# A minibinder against a bacterial DUF4143 domain-containing protein

The starting design is a helical minibinder of 76 residues that rests its first two helices against the target, a bacterial DUF4143 domain-containing protein.

Target sequence: MGLRNARLNFRQIEETHSMENIIFNELKIRGFNVDVGVIIENGKNEKGISTRKQLEIDFVCNKASKRYYIQSAYSIPDEAKMMQEQRSLMLTGDFFKRIIITKDTAAPHYNESGVLIMSIYDFLLNANSLDI

Starting binder sequence: SLEDVLYEAAKLIMNLLESGLPTADQRRKLGRALANLQKIYRAFQAGRISDREGMRRARRQLRKVQRVQREVAAAN

Co-folded model of the target and the binder:
């Protein structure tokens, strides 16, 4: 179920209405193998009963030895939204690069969690943007 | 600045594509424009073209994108 946008073909590229499709197409043009990531978050409720949540990563991008975890978000107006968008990124269990792409126009920067935040415009314009 | 013009053109391209209003031919023009913006930026970053030449090329692409914008607006 988490592969809905990753399975769109080039026909839908020409008809795309979504930020996710535009990002997907650019990643494919750059030569990545692009999948949707699934992360299982285990925890316990207040009564000590085990809980299980499924989280998704919008784009898991692989090319040779490189891997990038990427979320897309239309806007991140505050810290609560940032925590929500980066939640799955913090659970990968490795040190591959973690990125959030937004329509917000702030310059590319790393947040306190080490996640690279950038606008879709910087992503599209700079072919090396993932490696800033 | 060159980056400001490139950014303006990319933003307009994105807004048009997300609207769903451009025809297939117009989407192809927008895609070519985006690819050209990327080439201009790479060439400038590598020092292969001057700021003036980069600006000239970027403004040409922006004008093409703005023409598509007007065509879309006129049809909708």
């Amino acid at each position: 179920m988490g592969l809905r946008n990753a399975r769109l073909n080039f026909r839908q590229i020409e008809e795309t209405h979504s930020m996710e499709n535009i990002i997907f197409n650019e990643l494919k043009i750059r030569g990545f193998n692009v999948d949707v990531g699934v992360i299982i978050e285990n925890g316990k409720n207040e009564k000590g009963i085990s809980t299980r949540k499924q989280l998704e990563i919008d784009f898991v991008c692989n090319k040779a030895s490189k891997r990038y975890y990427i979320q897309s978000a239309y806007s991140i107006p505050d810290e609560a939204k940032m925590m929500q968008e980066q939640r799955s990124l913090m659970l990968t269990g490795d040190f591959f690069k973690r990125i959030i792409i937004t329509k917000d126009t702030a310059a590319p920067h790393y947040n306190e969690s080490g996640v690279l935040i950038m606008s879709i415009y910087d992503f599209l314009l700079n072919a090396n943007s993932l490696d800033i | 600045s060159l980056e400001d013009v490139l950014y303006e053109a990319a933003k307009l391209i994105m807004n048009l594509l997300e609207s769903g209003l451009p025809t297939a031919d117009q989407r192809r023009k927008l895609g070519r424009a985006l690819a050209n913006l990327q080439k201009i930026y790479r060439a400038f970053q590598a020092g292969r073209i001057s700021d003036r030449e980069g600006m000239r090329r970027a403004r040409r692409q922006l004008r093409k994108v703005q023409r598509v914008q007007r065509e879309v607006a006129a049809a909708n």

On binder helix 1, Leu6 and Ala10 touch target Leu125, while Tyr7 and Lys11 lie against target Tyr121. Binder Met14 sits among target Ile22, Ile120, Tyr121 and Leu124, and binder Asn15 and Glu18 make polar contacts with target Lys103. On helix 2, Leu34, Gln38 and Tyr41 line the target's stretch from Leu124 to Asn126.

Every structure here, and every gain, loss or tie, is estimated by computation rather than measured. Each round mutates the reference, meaning the best design so far, and is judged against it.

## The rim and the face of helix 1

Problem 1. Binder Arg42, on helix 2, only grazes target Ala127. Would you keep the R42A variant or drop it?

Solution. Keep it; predicted binding improves, and this becomes the reference. Ala42 makes no steady contact, but binder Met14 now reaches target Met19 and Lys103, and binder Leu17 meets target Ile22. Removing a long side chain at the rim may let helix 1 settle closer.

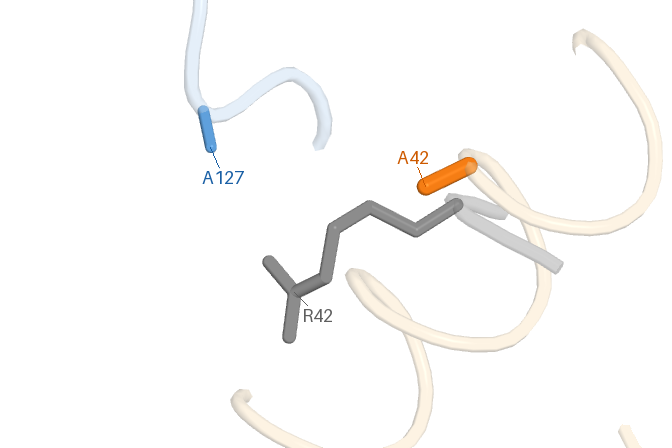
R42A is shown near target Ala127, with the old side chain gray, the new one orange and the target's residues blue. Each close-up shows one of several predicted models, with close polar atoms joined by dashes; only those that persist from model to model count as bonds in the text.

Problem 2. Binder Ala10 touches target Leu125, and binder Leu17 touches target Ile22. What happens to binding with A10F and L17Y?

Solution. It likely goes far down, so the reference stands. No reliable pose emerges. Two aromatic rings may overcrowd a closely fitting face, though either could be responsible.

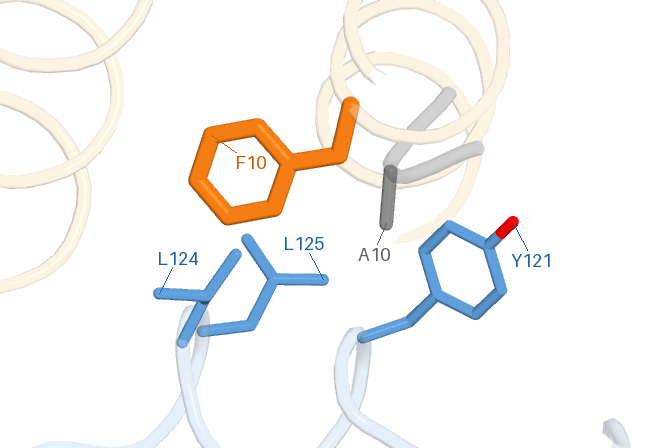
A10F is shown with target Tyr121, Leu124 and Leu125.

Problem 3. Binder Glu18 forms a salt bridge with target Lys103. Binder Gln38 hydrogen-bonds to target Glu26 and the Leu124 backbone, and touches Leu125. Rate E18L with Q38Y as positive, negative, or null for affinity.

Solution. Strongly negative, by prediction. The binder adopts another pose, with Leu18 against target Asn25 and Ile29, and Tyr38 against target Leu125. The lost polar links probably helped set its orientation, since they demand specific partners.

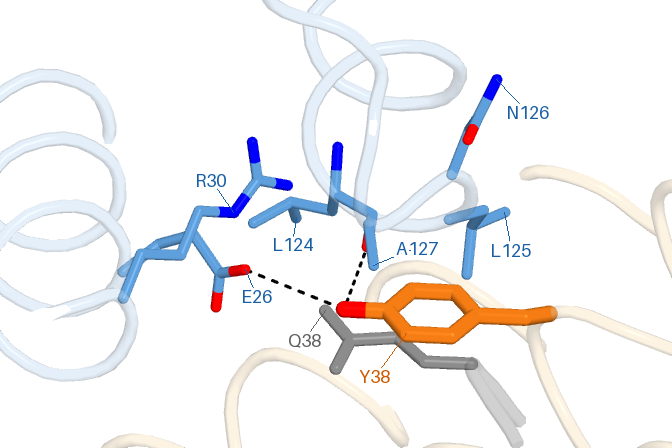
Q38Y is shown with target Glu26, Arg30 and Leu124 through Ala127.

Problem 4. Binder Lys11 lies against target Tyr121, and binder Leu17 against target Ile22. Would you keep the variant with K11F and L17M or drop it?

Solution. Either way; predicted binding hardly shifts, and the reference stays. Both new side chains retain the old partners, while binder Met14 loses touch with target Lys103. Each replacement seems to supply comparable nonpolar surface.

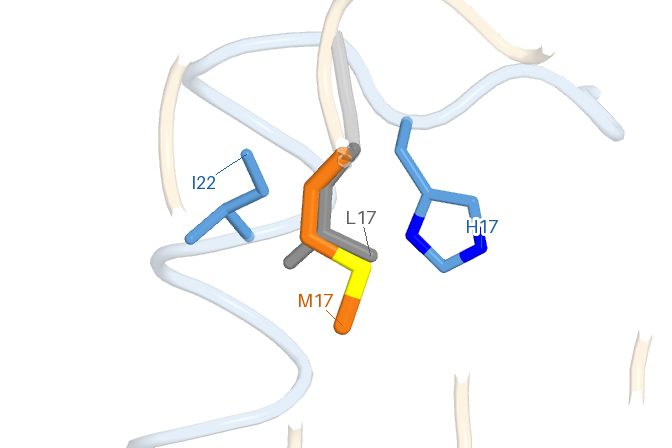
L17M is shown beside target His17 and Ile22.

## The two ends of the helix 1 contact

Problem 5. Binder Leu6 rests on target Leu125, and binder Glu18 pairs with target Lys103. What happens to binding with L6Y and E18L?

Solution. It is predicted to fall steeply, and neither mutation is kept. The binder cannot be placed with confidence. Added bulk at one end and a missing charge at the other may both contribute.

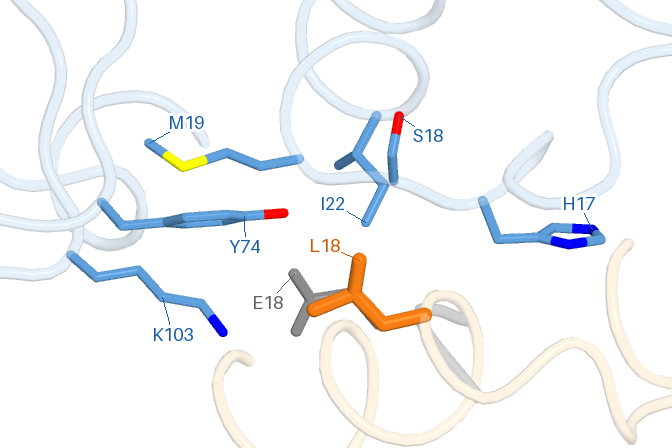
E18L is overlaid on the reference pose, near target Ile22, Tyr74 and Lys103.

Problem 6. Binder Tyr7 contacts target Tyr121, Asp122 and Leu125, with a hydrogen bond to Asp122. Binder Leu17 touches target Ile22. Is Y7S with L17H positive, negative, or null for affinity?

Solution. Negative, and by a large computed margin. The binder sits elsewhere, with Ser7 brushing target Gly93 and Phe95, and His17 against target Met90. Putting polar residues at two packing positions plausibly leaves too little to hold the original site.

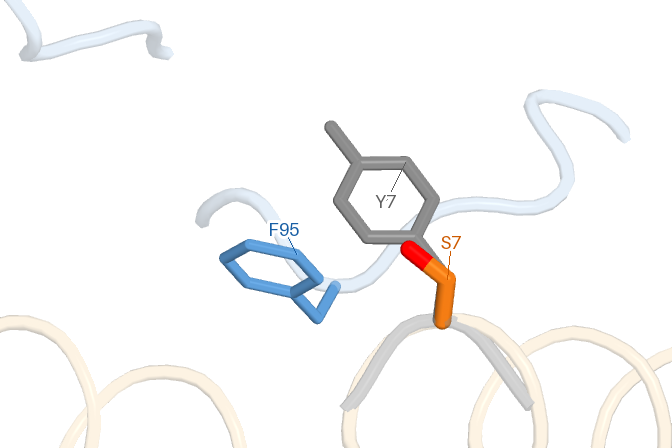
Y7S is shown near target Phe95, with the two binders superimposed.

Problem 7. Y7F removes the hydroxyl through which binder Tyr7 bonds to target Asp122. Would you keep this variant or drop it?

Solution. Either way; modelled binding is about the same, so the reference retains Tyr7. Phe7 touches only target Tyr121, and binder Met14 loses its contact with target Lys103. The tie suggests that the ring matters more than the hydrogen bond.

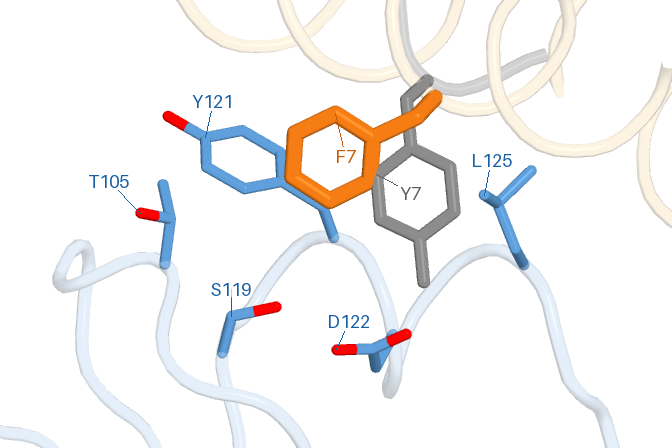
Y7F is shown with target Tyr121, Asp122 and Leu125.

Problem 8. Binder Tyr7 lies against target Tyr121, Asp122 and Leu125, while binder Glu18 pairs with target Lys103. What happens to binding with Y7L and E18L?

Solution. It likely goes down, and the variant is set aside. Leu7 only skims target Tyr121 and Leu125, while Leu18 touches target Glu15, Ser18 and Lys103 without a charge pair. Binder Met14 trades target Met19 and Lys103 for Leu124. The loss could reflect the missing ring, the missing salt bridge or both.

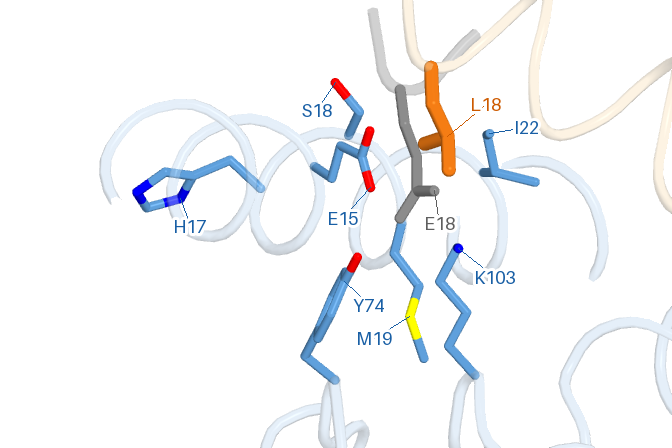
E18L is shown with target Glu15, Ser18, Tyr74 and Lys103.

## The outer surface and the edges of the interface

Problem 9. Binder Glu3, on helix 1, and Met55, on helix 3, have no lasting contact with the target. Rate E3Q with M55E as positive, negative, or null for affinity.

Solution. Positive, the prediction says, and both mutations join the reference. Neither Gln3 nor Glu55 engages the target steadily, so the contacts do not explain the gain.

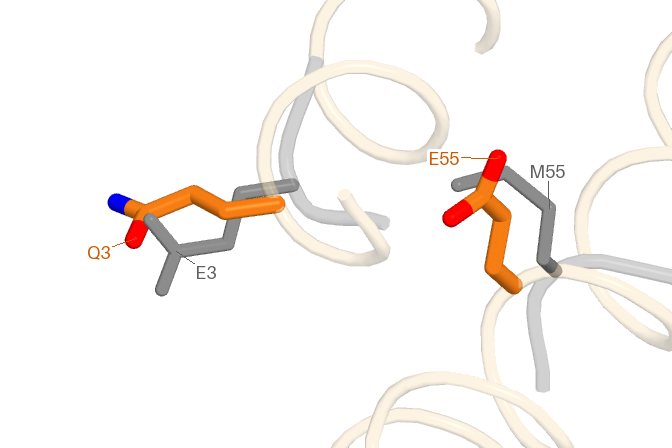
E3Q and M55E are shown, with no target residue near enough to draw.

Problem 10. Binder Glu18 pairs with target Lys103, and binder Tyr41 covers target Leu125 and Asn126. Would you keep the variant with E18T and Y41T or drop it?

Solution. Drop it; predicted binding suffers. Thr18 touches target Ser18, and Thr41 hydrogen-bonds to the backbone of target Leu125. These shorter side chains apparently do not make up for the salt bridge and ring surface given up together.

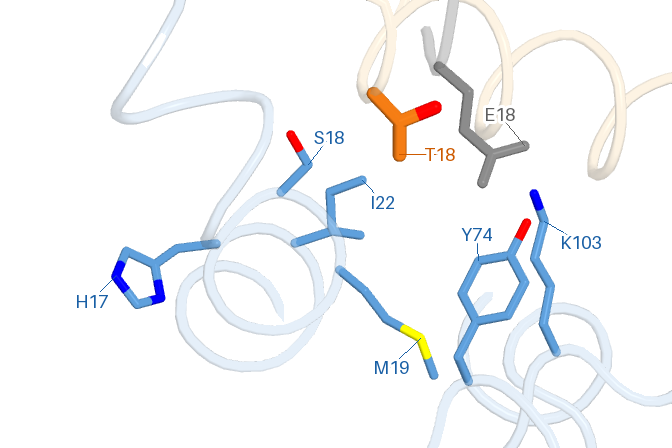
E18T is shown with target Ser18, Tyr74 and Lys103.

Problem 11. Binder Lys11 leans on target Tyr121, and binder Tyr41 on target Leu125 and Asn126. What happens to binding with K11Y and Y41L?

Solution. It is expected to drop sharply, leaving the reference unchanged. There is no dependable pose from which to read contacts, and this round alone cannot divide the blame between the mutations.

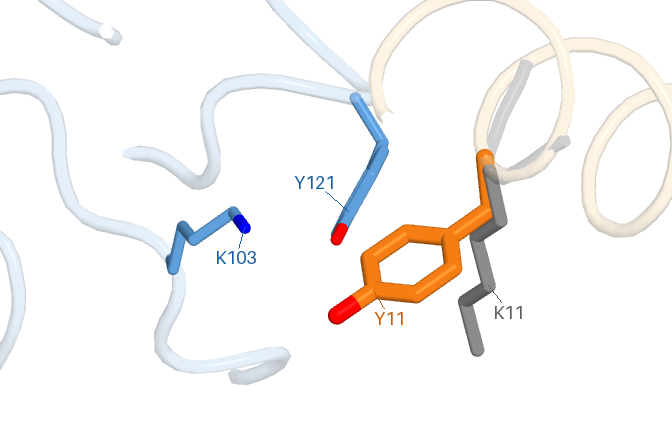
K11Y is overlaid on the reference pose, beside target Lys103 and Tyr121.

Problem 12. E18D shortens binder Glu18, the salt-bridge partner of target Lys103, by one carbon. Is it positive, negative, or null for affinity?

Solution. Strongly negative, according to the model, so Glu18 stays. Asp18 merely brushes target Ser18 and forms no salt bridge. Because the charge is unchanged, this single mutation suggests that reach matters here. Aspartate's lower preference for helices may add to the cost.

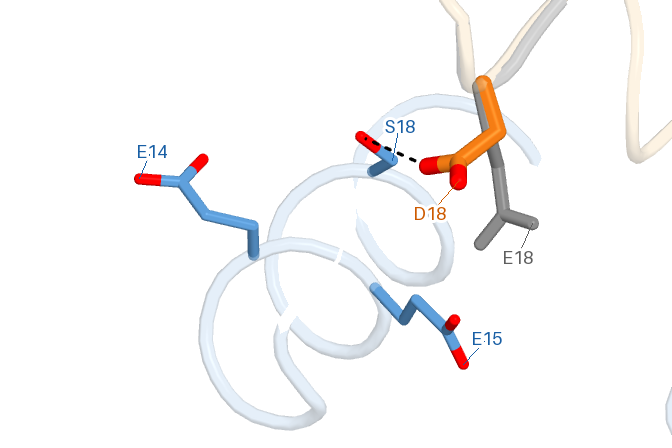
E18D is shown near target Glu14, Glu15 and Ser18, with the two binders superimposed.

## The hydrophobic center and helix 2

Problem 13. Binder Lys11 touches target Tyr121, and binder Met14 sits among target Met19, Ile22, Lys103, Ile120 and Tyr121. Would you keep the variant with K11Y and M14F or drop it?

Solution. Keep it; computed binding improves, and both mutations enter the reference. Tyr11 stays on target Tyr121, while Phe14 retains the methionine's partners and adds target Leu124. Binder Glu18 gains a hydrogen bond to target Tyr74. A rigid ring may fill this largely hydrophobic pocket better than a flexible methionine, although the gain belongs to the pair.

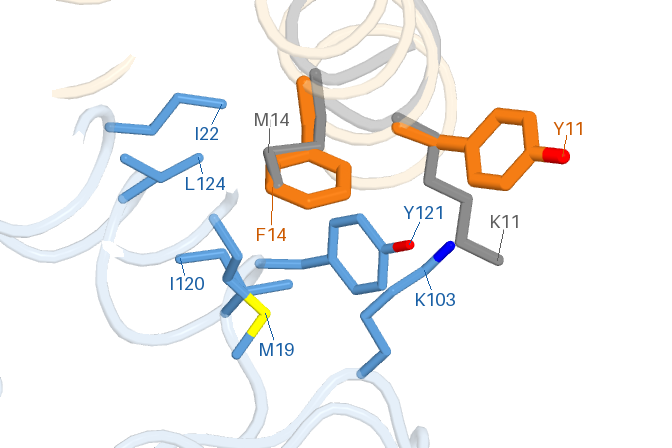
M14F and K11Y are shown with target Met19, Ile22, Lys103, Ile120, Tyr121 and Leu124.

Problem 14. Binder Tyr7 fits against target Tyr121 and Leu125 and hydrogen-bonds to target Asp122. What happens to binding in the Y7W variant?

Solution. It falls a long way in the prediction, so Tyr7 remains. The pose shifts, and Trp7 finds no steady partner. Binder Ala10, Glu18 and Tyr41 lose their links to target Tyr121, Tyr74 and Leu125, respectively. Since phenylalanine is tolerated here, tryptophan's double ring is probably too large or the wrong shape.

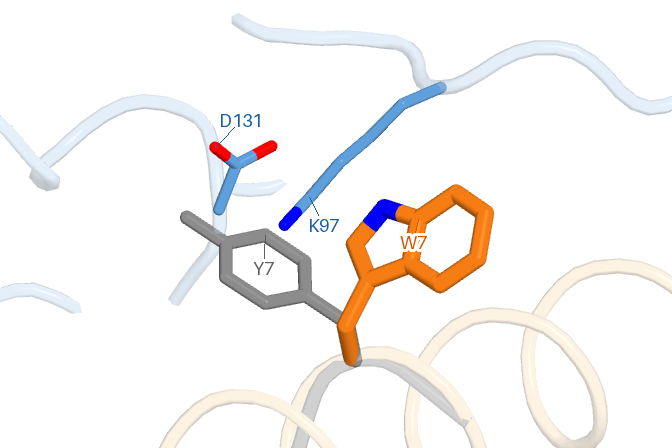
Y7W is shown near target Lys97 and Asp131, with the two binders superimposed.

Problem 15. Binder Tyr41 lies over target Leu125 and Asn126. Rate Y41L alone as positive, negative, or null for affinity.

Solution. Negative, with a large predicted loss and no trustworthy pose, so Tyr41 is retained. Leucine is hydrophobic but seems unable to replace the longer, flat tyrosine. This mutation may also account for round 11, especially as that round's other mutation, K11Y, is now in the reference.

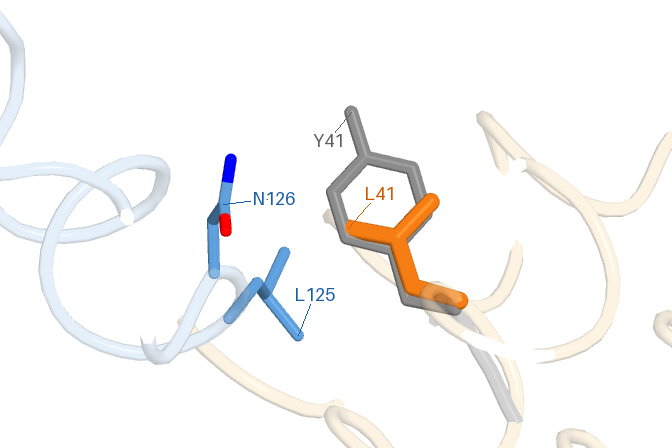
Y41L is overlaid on the reference pose, beside target Leu125 and Asn126.

Problem 16. Binder Gln38 hydrogen-bonds to target Glu26 and the Leu124 backbone while touching Leu125. Would you keep the Q38S variant or drop it?

Solution. Drop it; binding is expected to suffer. Ser38 bonds to the backbone of target Leu125 instead. Serine appears too short to span two target helices as glutamine's amide does.

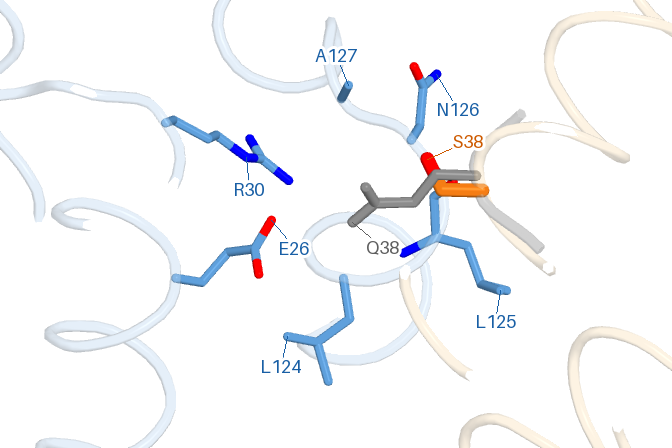
Q38S is shown with target Glu26, Arg30 and Leu124 through Ala127.

Problem 17. Binder Phe14 nestles among target Met19, Ile22, Lys103, Ile120, Tyr121 and Leu124, while binder Asn15 has no steady contact in the reference. What happens to binding with F14W and N15S?

Solution. It likely goes far down, and the reference holds. The model cannot settle on a pose. Tryptophan may overfill the pocket, but an effect of Ser15 cannot be excluded.

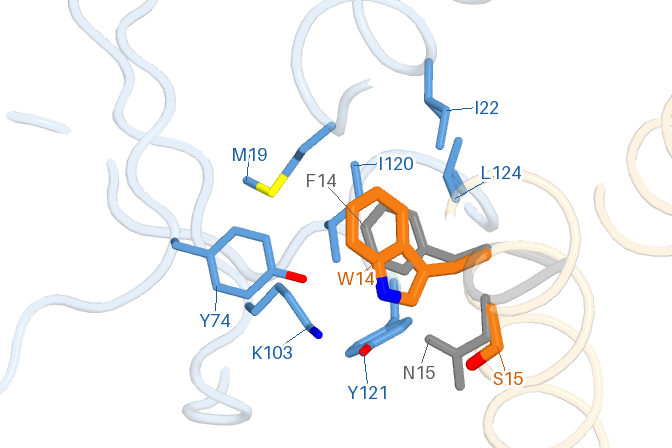
F14W and N15S are overlaid on the reference pose, near target Met19, Ile22, Ile120 and Tyr121.

## The whole interface

The best design is the reference from round 13, which carries E3Q, K11Y, M14F, R42A and M55E. Its predicted binding is far better than that of the start, and its interface is modelled with confidence.

Final binder sequence: SLQDVLYEAAYLIFNLLESGLPTADQRRKLGRALANLQKIYAAFQAGRISDREGERRARRQLRKVQRVQREVAAAN

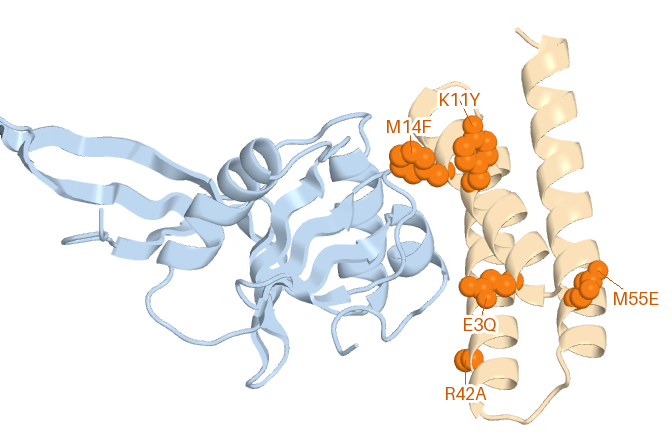
The final complex is shown with the target pale blue, the binder pale orange and the side chains that differ from the start as orange spheres.

The predictions favor a binder whose helix 1 lays a nonpolar stripe across target Ile22, Ile120, Tyr121, Leu124 and Leu125. Binder Phe14 occupies the center and is favored together with Tyr11. Position 7 prefers a single aromatic ring, tyrosine or phenylalanine, against target Tyr121. Binder Leu6, Ala10 and Leu17, with Leu34 on helix 2, complete the packing, and Tyr41 covers target Leu125 and Asn126.

Around that patch, the predictions favor polar side chains with enough reach. Binder Gln38 links target Glu26 to the Leu124 backbone. Binder Glu18 pairs with target Lys103 in earlier references and bonds to target Tyr74 in the final design. Outside the contact surface, alanine is preferred to arginine at binder position 42, and Gln3 with Glu55 is favored for reasons the contacts leave open.

The clearest things to avoid in the binder, each predicted from a single mutation, are aspartate at 18, serine at 38, leucine at 41 and tryptophan at 7. Aromatic rings at 6, 10, 17 or 38 and tryptophan at 14 also look unfavorable, though that evidence comes only from paired mutations.